Researcher: The surface this binder covers runs from a helix across several strands and their neighbouring loops, on the Immunity MXAN-0049 protein domain-containing protein from a Polyangiaceae bacterium. The binder is a helical minibinder of 92 residues.

Target sequence: MTAIYGTLNAKGYEIVTCESYDDIRQLADLGGTSRKGDWTPARVERTRPSRRGGNKPADLPQSSFAFIMRRPAVDALQDIIDTHGEVLPLATTDNVELFVFNPRFVIDAFDRERSTYEQIPGTSTLWIRKYVFIESAIRGIDIFRMPIPGAHSLFFSDRFVERVKAAKLKGTDFIKLWSSE

Starting binder: MDEEKKVIDAMLAKVNELIEALKEVFSDGEGVEERIQRLVQRRLAKKSSDEEKVFVLARLVQGLMIFKNEGDFEEFDDEEDLEDWLDDYLDR

Predicted complex (target, then binder):
Amino acid sequence: MTAIYGTLNAKGYEIVTCESYDDIRQLADLGGTSRKGDWTPARVERTRPSRRGGNKPADLPQSSFAFIMRRPAVDALQDIIDTHGEVLPLATTDNVELFVFNPRFVIDAFDRERSTYEQIPGTSTLWIRKYVFIESAIRGIDIFRMPIPGAHSLFFSDRFVERVKAAKLKGTDFIKLWSSE
Amino acid sequence: MDEEKKVIDAMLAKVNELIEALKEVFSDGEGVEERIQRLVQRRLAKKSSDEEKVFVLARLVQGLMIFKNEGDFEEFDDEEDLEDWLDDYLDR
């Protein structure tokens, strides 16, 4: 059985935001090619919700669209990171070490006949209501991006989610989007 | 290149996923979806450049994530309260 997950922020944990539009653009440009040779750390800060919401340190703090990790997450997931892409340093104002994941795999695994979606009028962007994936296209892959306007930034396998749970990494809720059964 | 479009697409995808999560906690889930989508359209229609649209969407996603993090859904009567909270957040 194969299952694919997206991500959302976990209640009680910090989230990360970019300082400027240029920082957003730099993170959005990731995917498919290595940037280690010419990377300048994008500037980010950890946003505190109101005093009612906790700002507990997150191993996997969520952002608008980037997959961000602290050192414990990088260390715990290094073998998957090394085979599925790379991590690149981010710049913070308070010396907290943060990294963004840059995926290697960009795969169109979107089953358009079985998925449910509608096109946003006047754009090529989709509101996707139900994901169905083409299992053969993603066999053996733990992290990938789809070149589908309106899709989640990254998709994750069961194996990845189990590794996150086993390492007790906090800050991200993994949401099952589809399973092969 | 459509760098701005990529950012806009990614943020709209996150908005959609946050909408789906929030629909599970409100009795009128389709009302939540309709109001947030209408808010998105209203705020984007006022912007003339893709850069301004990206900033609006970035703020919107941040607001929805904060709401998901801090929301005490027992204090909200309906989806209109969520929309009002988001409007206030976006004006900050």
């Amino acid at each position: 059985m194969t299952a694919i997950y997206g991500t959302l922020n976990a209640k009680g944990y910090e989230i990360v935001t970019c300082e400027s539009y240029d920082d957003i653009r730099q993170l959005a440009d990731l995917g498919g090619t290595s940037r280690k040779g010419d990377w300048t750390p994008a500037r980010v800060e950890r946003t505190r919700p109101s005093r009612r919401g906790g700002n507990k340190p997150a191993d996997l703090p969520q952002s608008s669209f980037a997959f961000i990790m602290r050192r414990p997450a990088v260390d715990a997931l290094q073998d998957i990171i090394d085979t599925h892409g790379e991590v690149l340093p981010l710049a913070t104002t308070d010396n907290v070490e943060l990294f963004v994941f840059n995926p290697r795999f960009v795969i169109d695994a979107f089953d358009r006949e079985r998925s449910t979606y509608e096109q946003i009028p006047g754009t090529s962007t989709l509101w996707i209501r139900k994901y169905v994936f083409i299992e053969s296209a993603i066999r053996g892959i733990d992290i990938f991006r789809m070149p589908i306007p309106g899709a989640h930034s990254l998709f994750f396998s069961d194996r990845f989610v189990e590794r996150v749970k086993a390492a007790k990494l906090k800050g991200t809720d993994f949401i099952k989007l589809w399973s092969s059964e | 290149m459509d760098e701005e479009k990529k950012v806009i697409d990614a943020m709209l995808a996150k908005v959609n996923e946050l909408i789906e999560a929030l629909k599970e906690v409100f009795s009128d889930g389709e009302g939540v979806e309709e109001r947030i989508q209408r808010l998105v359209q209203r705020r984007l229609a006022k912007k003339s450049s893709d850069e301004e649209k990206v900033f609006v969407l970035a703020r919107l996603v941040q607001g929805l994530m904060i709401f998901k993090n801090e929301g005490d859904f027992e204090e909200f009567d309906d989806e209109e309260d969520l929309e009002d909270w988001l409007d206030d957040y976006l004006d900050r």

How do the two meet?

Modeller: Mostly through the binder's first and third helices. All structures and outcomes here are computed predictions, with no experimental measurement behind them. Each design makes swaps in the current lead, initially the starting binder, and is compared with it.

Researcher: What does V7W/D9L/I66F/N69W do? In helix 1, V7 touches target I24 and A28, and D9 hydrogen-bonds to target T125. In helix 3, I66 rests on target P49, and N69 bonds to the target backbone at G12 and Y13.

Modeller: It comes out far behind in the prediction, with no reliable placement on the target. Three bulky rings may crowd the interface while hydrogen bonds are lost, but no single swap can be blamed.

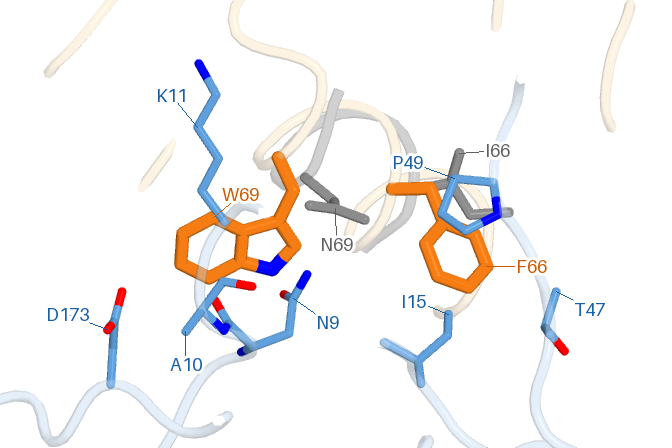
N69W and I66F laid onto the earlier pose near target K11 and P49, with old side chains gray, new ones orange and target residues blue. Throughout, dashed lines are the polar contacts of just the one model drawn; the text counts only contacts that most of the models share.

Researcher: And M65D alone? This helix 3 methionine lies against target N9 and I15, and its backbone bonds to that N9.

Modeller: It is predicted to impair binding severely. No dependable complex forms, probably because a short, charged side chain cannot replace methionine's nonpolar packing and is costly to bury.

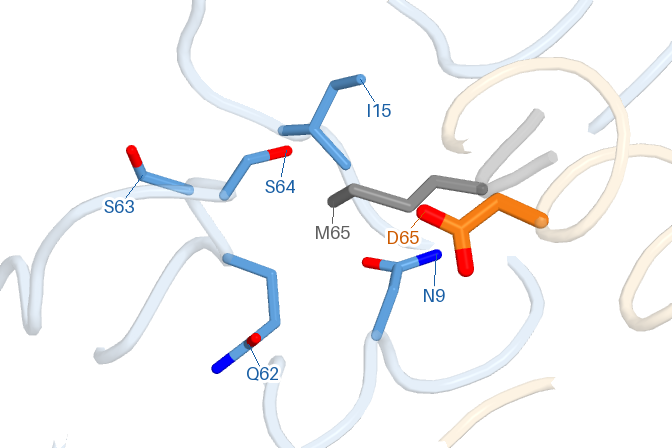
M65D beside target N9, I15 and Q62.

Researcher: Take E4D/D9E/A13K/E75R. In helix 1, E4 bonds to target Y21, D9 bonds to target T125, and A13 sits against target G150 and A151. Loop residue E75 forms a salt bridge with target R52.

Modeller: The prediction puts it far behind and leaves its position uncertain. Lysine may not fit alanine's space, and arginine could repel target R52, though these effects are not separated.

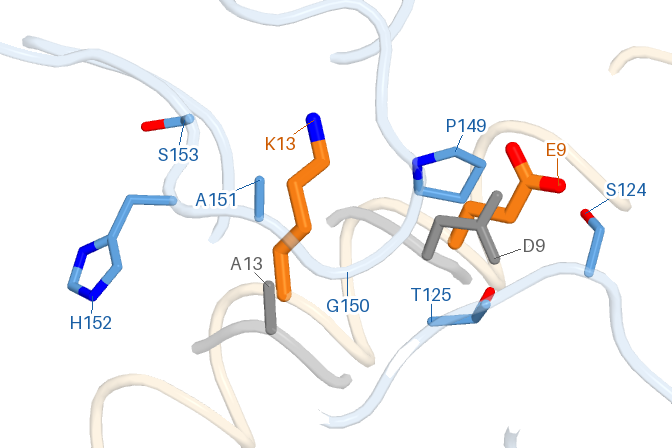
A13K and D9E near target T125, G150 and A151.

Researcher: What about K14N? From helix 1, K14 hydrogen-bonds to the target's Q62 and T7 backbone.

Modeller: That swap is predicted to impair binding greatly. Asparagine bonds to the backbone of target S64 instead, and binder M11, V54 and I66 lose some packing. Lysine's reach, and perhaps its charge, seem important here.

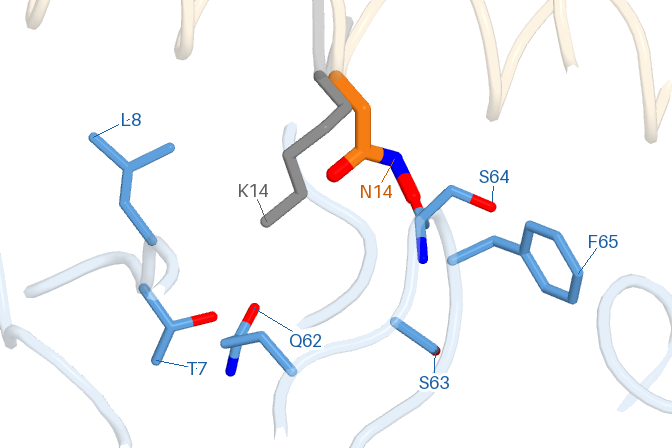
K14N among target T7, Q62 and S64.

Researcher: How does E51K/N69S fare? Both are in helix 3, with E51 against target Y21, and N69 touching target K11 and P49 besides making its backbone bonds.

Modeller: It comes out ahead in the prediction and becomes the current lead. K51 still touches target Y21, while S69 bonds to the backbone of target G12 through both side chain and backbone. Binder K6 gains a salt bridge to target D29, though E75 loses its own. Serine may let the helix settle closer to the loop, but either swap could be responsible.

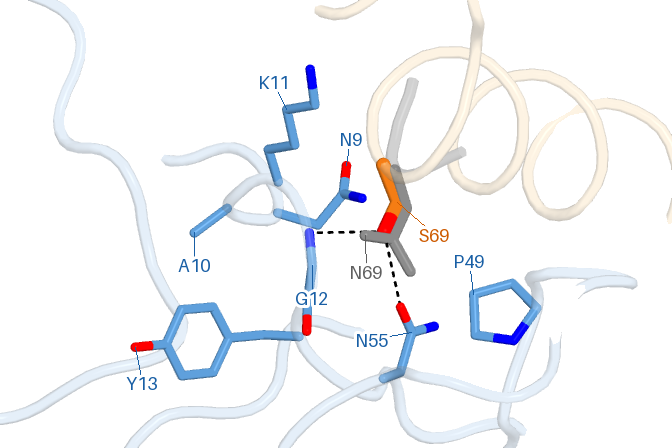
N69S beside target K11, G12 and Y13.

Researcher: Consider V15L/V54Q/S69E/E70L. V15 in helix 1 touches target W127. In helix 3, V54, S69 and E70 meet target Y21, G12 and S50, respectively.

Modeller: This design falls far behind in the prediction. It has no trustworthy bound arrangement, so the cause is unclear, although glutamate may be too large for serine's place.

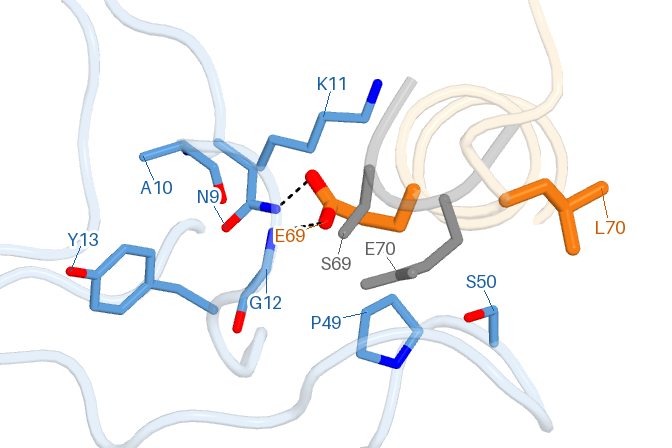
S69E and E70L near target G12, P49 and S50.

Researcher: And E4F/V15A, where the helix 1 residues contact target Y21 and W127, respectively?

Modeller: Predicted binding is about unchanged, so the current lead stays. F4 lies against target Y21 without the hydrogen bond, and A15 has no lasting contact. Neither lost interaction looks essential, though new ones, such as binder K5 bonding to target S124, may compensate.

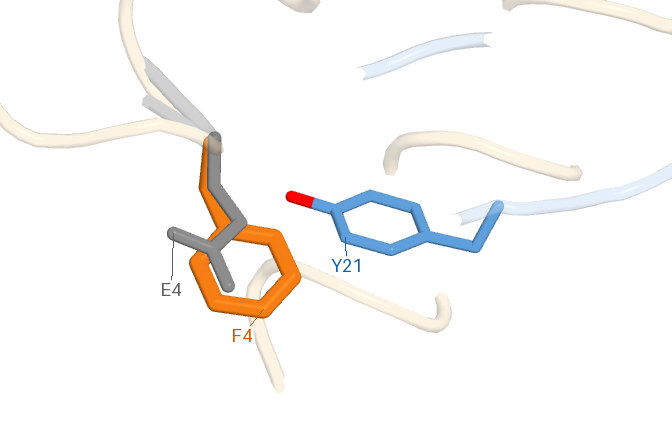
E4F beside target Y21.

Researcher: What happens with I66T/E70L in helix 3? I66 rests on target P49, and E70 on target S50.

Modeller: The prediction is roughly level, and the swaps are not kept. Threonine still meets target P49, while leucine only grazes target K11, S50 and G53. Threonine's branched shape may be enough to stand in for isoleucine.

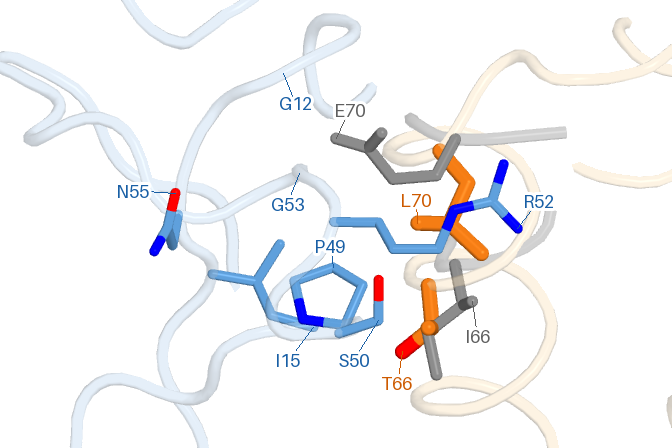
E70L and I66T near target P49, S50 and G53.

Researcher: Then V61Y/S69L, also in helix 3? V61 touches target S64, and S69 bonds to target G12.

Modeller: The pair is predicted to impair binding sharply, and no convincing pose emerges. Both swaps add bulk, and leucine removes serine's hydroxyl, so crowding or a lost hydrogen bond could explain it.

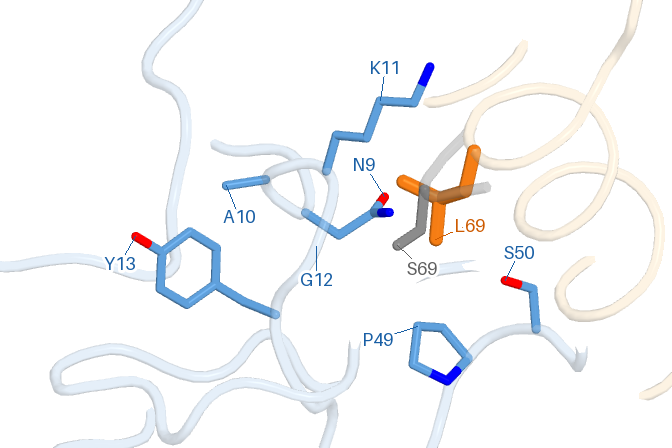
S69L near target K11, G12 and Y13.

Researcher: What of E17Q? This helix 1 glutamate touches target L8 and hydrogen-bonds to target H152.

Modeller: It is predicted to improve binding and is carried forward. Glutamine keeps the bond to target H152. Binder E20 gains a hydrogen bond to target W127 and a salt bridge to target R129, although some packing elsewhere is lost. A neutral amide may serve the histidine while being easier to bury than a charge.

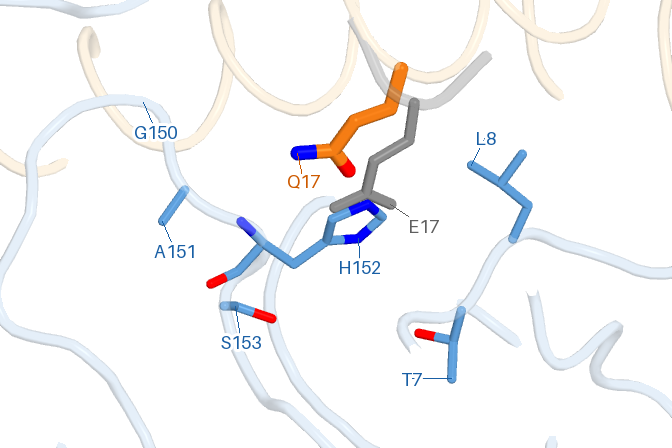
E17Q beside target L8 and H152.

Researcher: How about Q17I/F73L? Q17 bonds to target H152, while loop residue F73 has no stable partner on the target.

Modeller: It about ties with the current lead in the prediction and is not adopted. I17 contacts target L8, L73 stays unengaged, and binder E20 loses its new bonds. Nonpolar packing may offset the lost polar contacts, so the histidine bond seems replaceable.

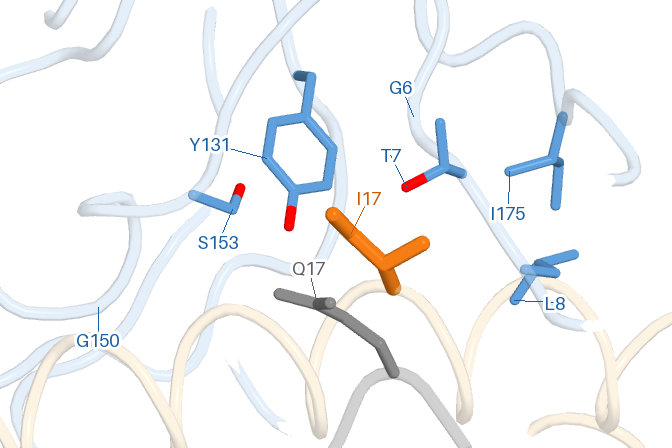
Q17I near target T7, L8 and Y131.

Researcher: And E33Y/F73Q? E33 in helix 2 touches target W127 and pairs with target R129, and F73 again has no steady contact.

Modeller: That comes out behind in the prediction. Tyrosine lies against target R129 without a salt bridge, Q73 finds no partner, and binder I19 and E20 lose contacts with target W127. Losing the acid plausibly unsettles this patch, though E33Y is not isolated.

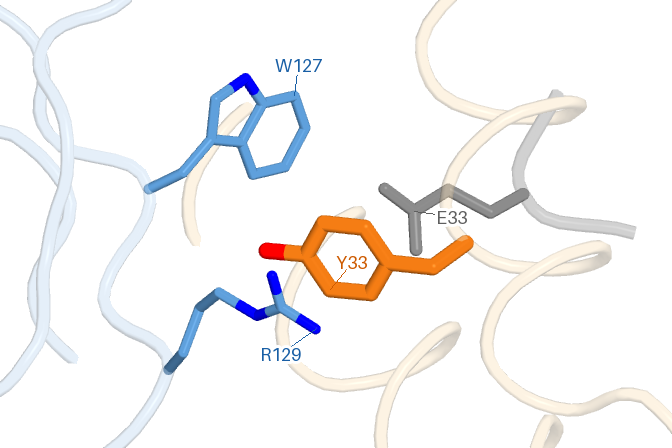
E33Y beside target W127 and R129.

Researcher: Next is E4L/A10D/I66L/E70F. In helix 1, E4 and A10 meet target Y21 and F65. In helix 3, I66 and E70 meet target P49 and S50.

Modeller: The prediction leaves it far behind, without a settled binding position. Other swaps at 4, 66 and 70 are tolerated, so I suspect the charge that A10D places against an aromatic ring, but that is an inference.

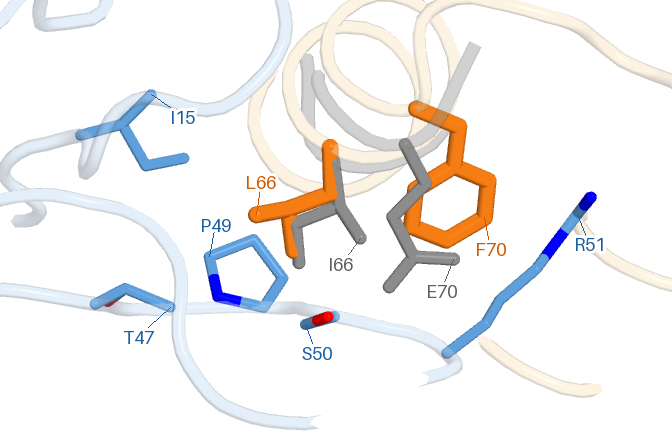
E70F and I66L laid onto the earlier pose near target P49 and S50.

Researcher: What follows from A13R/E20D/E33M/F55Y? A13 touches target G150, E20 in helix 1 and E33 both engage target W127 and R129, and F55 in helix 3 touches target Y21.

Modeller: Together they are predicted to impair binding heavily. The binder shifts, R13 approaches the like-charged target R145, and Y55 loses steady contact. D20 turns to target H152, and M33 merely rests on target R129. Repulsion and lost salt bridges may both contribute.

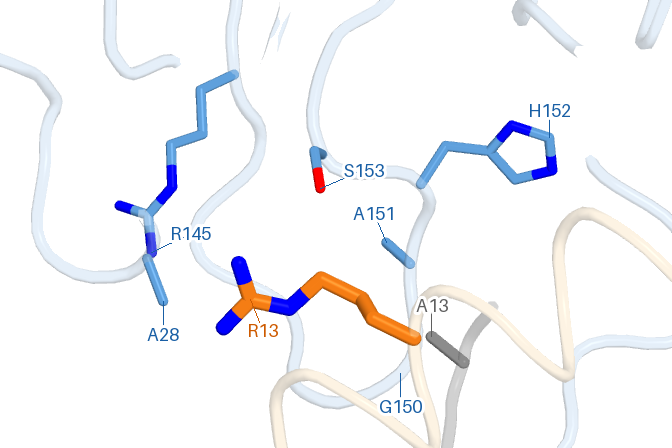
A13R near target R145, G150 and H152.

Researcher: What does A10I do by itself, where alanine touches target F65?

Modeller: Predicted binding holds about steady, and the current lead stands. Isoleucine reaches target A28 as well as F65. There seems to be room for a larger nonpolar group, with no clear benefit on its own.

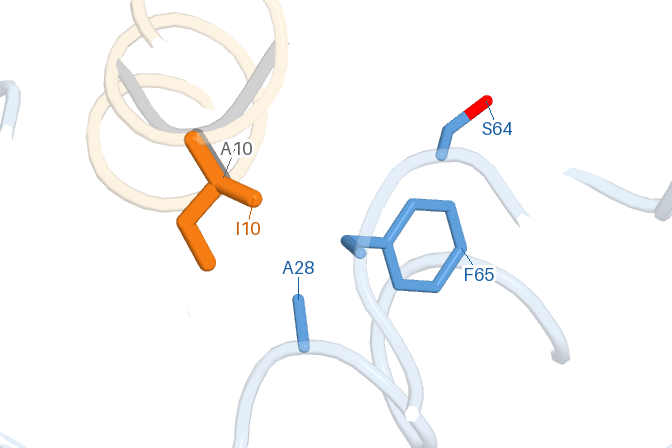
A10I beside target A28 and F65.

Researcher: And A10I/N16A/R59K/F67V? Besides A10 on target F65, N16 in helix 1 touches target W127. R59 and F67 in helix 3 make no sustained target contact.

Modeller: This design comes out ahead in the prediction, and all four swaps join the current lead. I10 spans target A28 and F65, A16 still touches target W127, and K59 and V67 remain unengaged. Binder E70 gains a bond to the backbone of target R51. Since A10I alone is neutral, the other swaps probably contribute, but their contacts do not show how.

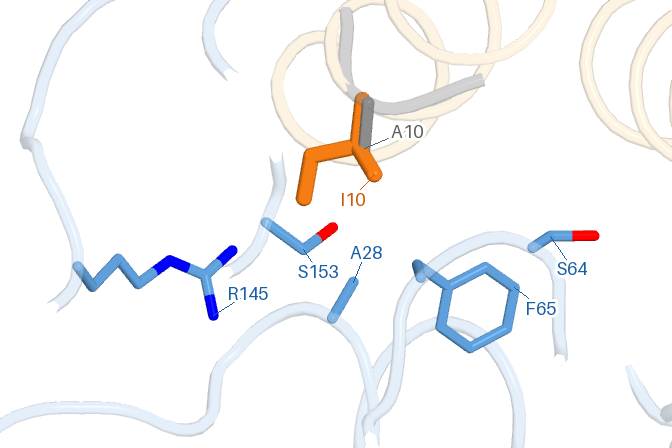
A10I with target A28, S64 and F65.

Researcher: How does D9E/K51E/F55L/M65D compare? D9 bonds to target T125, K51 and F55 touch target Y21, and M65 nestles among target N9, I15, Q62 and S63.

Modeller: It lands far behind in the prediction. E9 bonds to target S124 instead, and E51 and L55 still meet target Y21. D65 keeps its backbone bond, but its packing shrinks to target I15. M65D is the likeliest cause, given its effect alone.

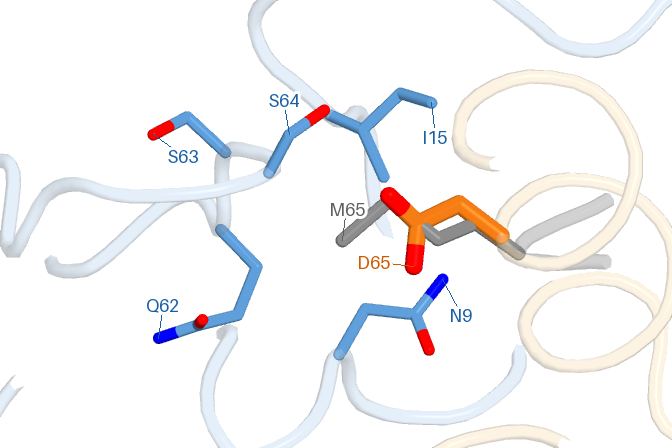
M65D among target N9, I15, Q62 and S63.

Researcher: What about K6L/L12M/E20N/M65V? In helix 1, K6 pairs with target D29, L12 touches target T123 and T125, and E20 engages target W127 and R129. M65 fills the same site as before.

Modeller: These swaps are predicted to impair binding badly. The binder moves, with L6 on target A28 and H152, and M12 on target I120, T125 and W127. N20 only brushes the target, and V65 retains just target N9. Lost salt bridges and valine's short reach are plausible causes.

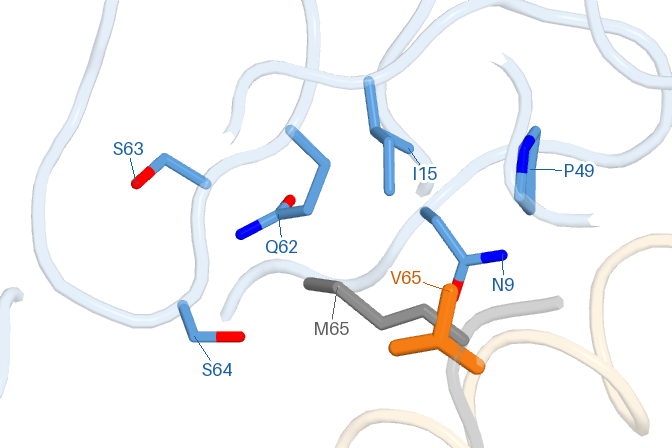
M65V near target N9, I15 and Q62.

Researcher: Which design is best overall?

Modeller: The one carrying A10I/N16A/E17Q/E51K/R59K/F67V/N69S. It comes out far ahead of the starting binder in the prediction, with a confidently modelled interface.

Final binder: MDEEKKVIDIMLAKVAQLIEALKEVFSDGEGVEERIQRLVQRRLAKKSSDKEKVFVLAKLVQGLMIVKSEGDFEEFDDEEDLEDWLDDYLDR

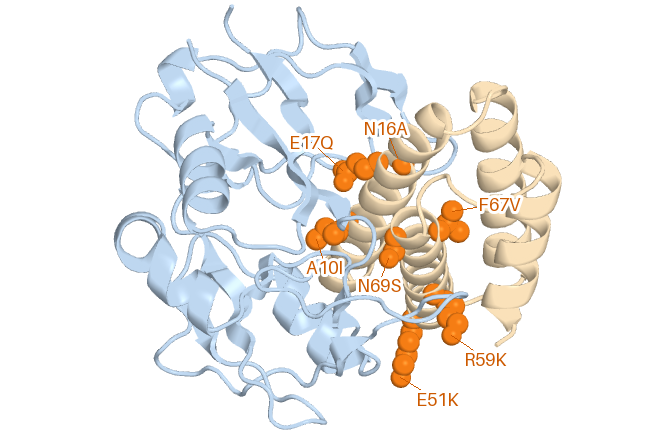
The whole final complex, with the target pale blue, the binder pale orange and side chains that differ from the start as orange spheres.

Researcher: So what does this target want from a binder?

Modeller: The predictions favor a long lysine at binder position 14, reaching target T7 and Q62, and methionine at 65, fitting among target N9, I15, Q62 and S63. At 17 they prefer neutral glutamine to glutamate. Single swaps support these points.

The rest leans mostly on combined swaps and is less certain. The predictions favor small residues at binder positions 13 and 69, beside target G150 and G12, and a nonpolar one at 10, against target F65. They also favor acids at 20 and 33, facing target W127 and R129. Binder positions 4, 15, 66 and 70 accept some variation. Designs fare best in the predictions when they avoid shortening 14 or 65, putting aspartate at 10, adding bulk at 13 or 69, or removing the acids near target R129.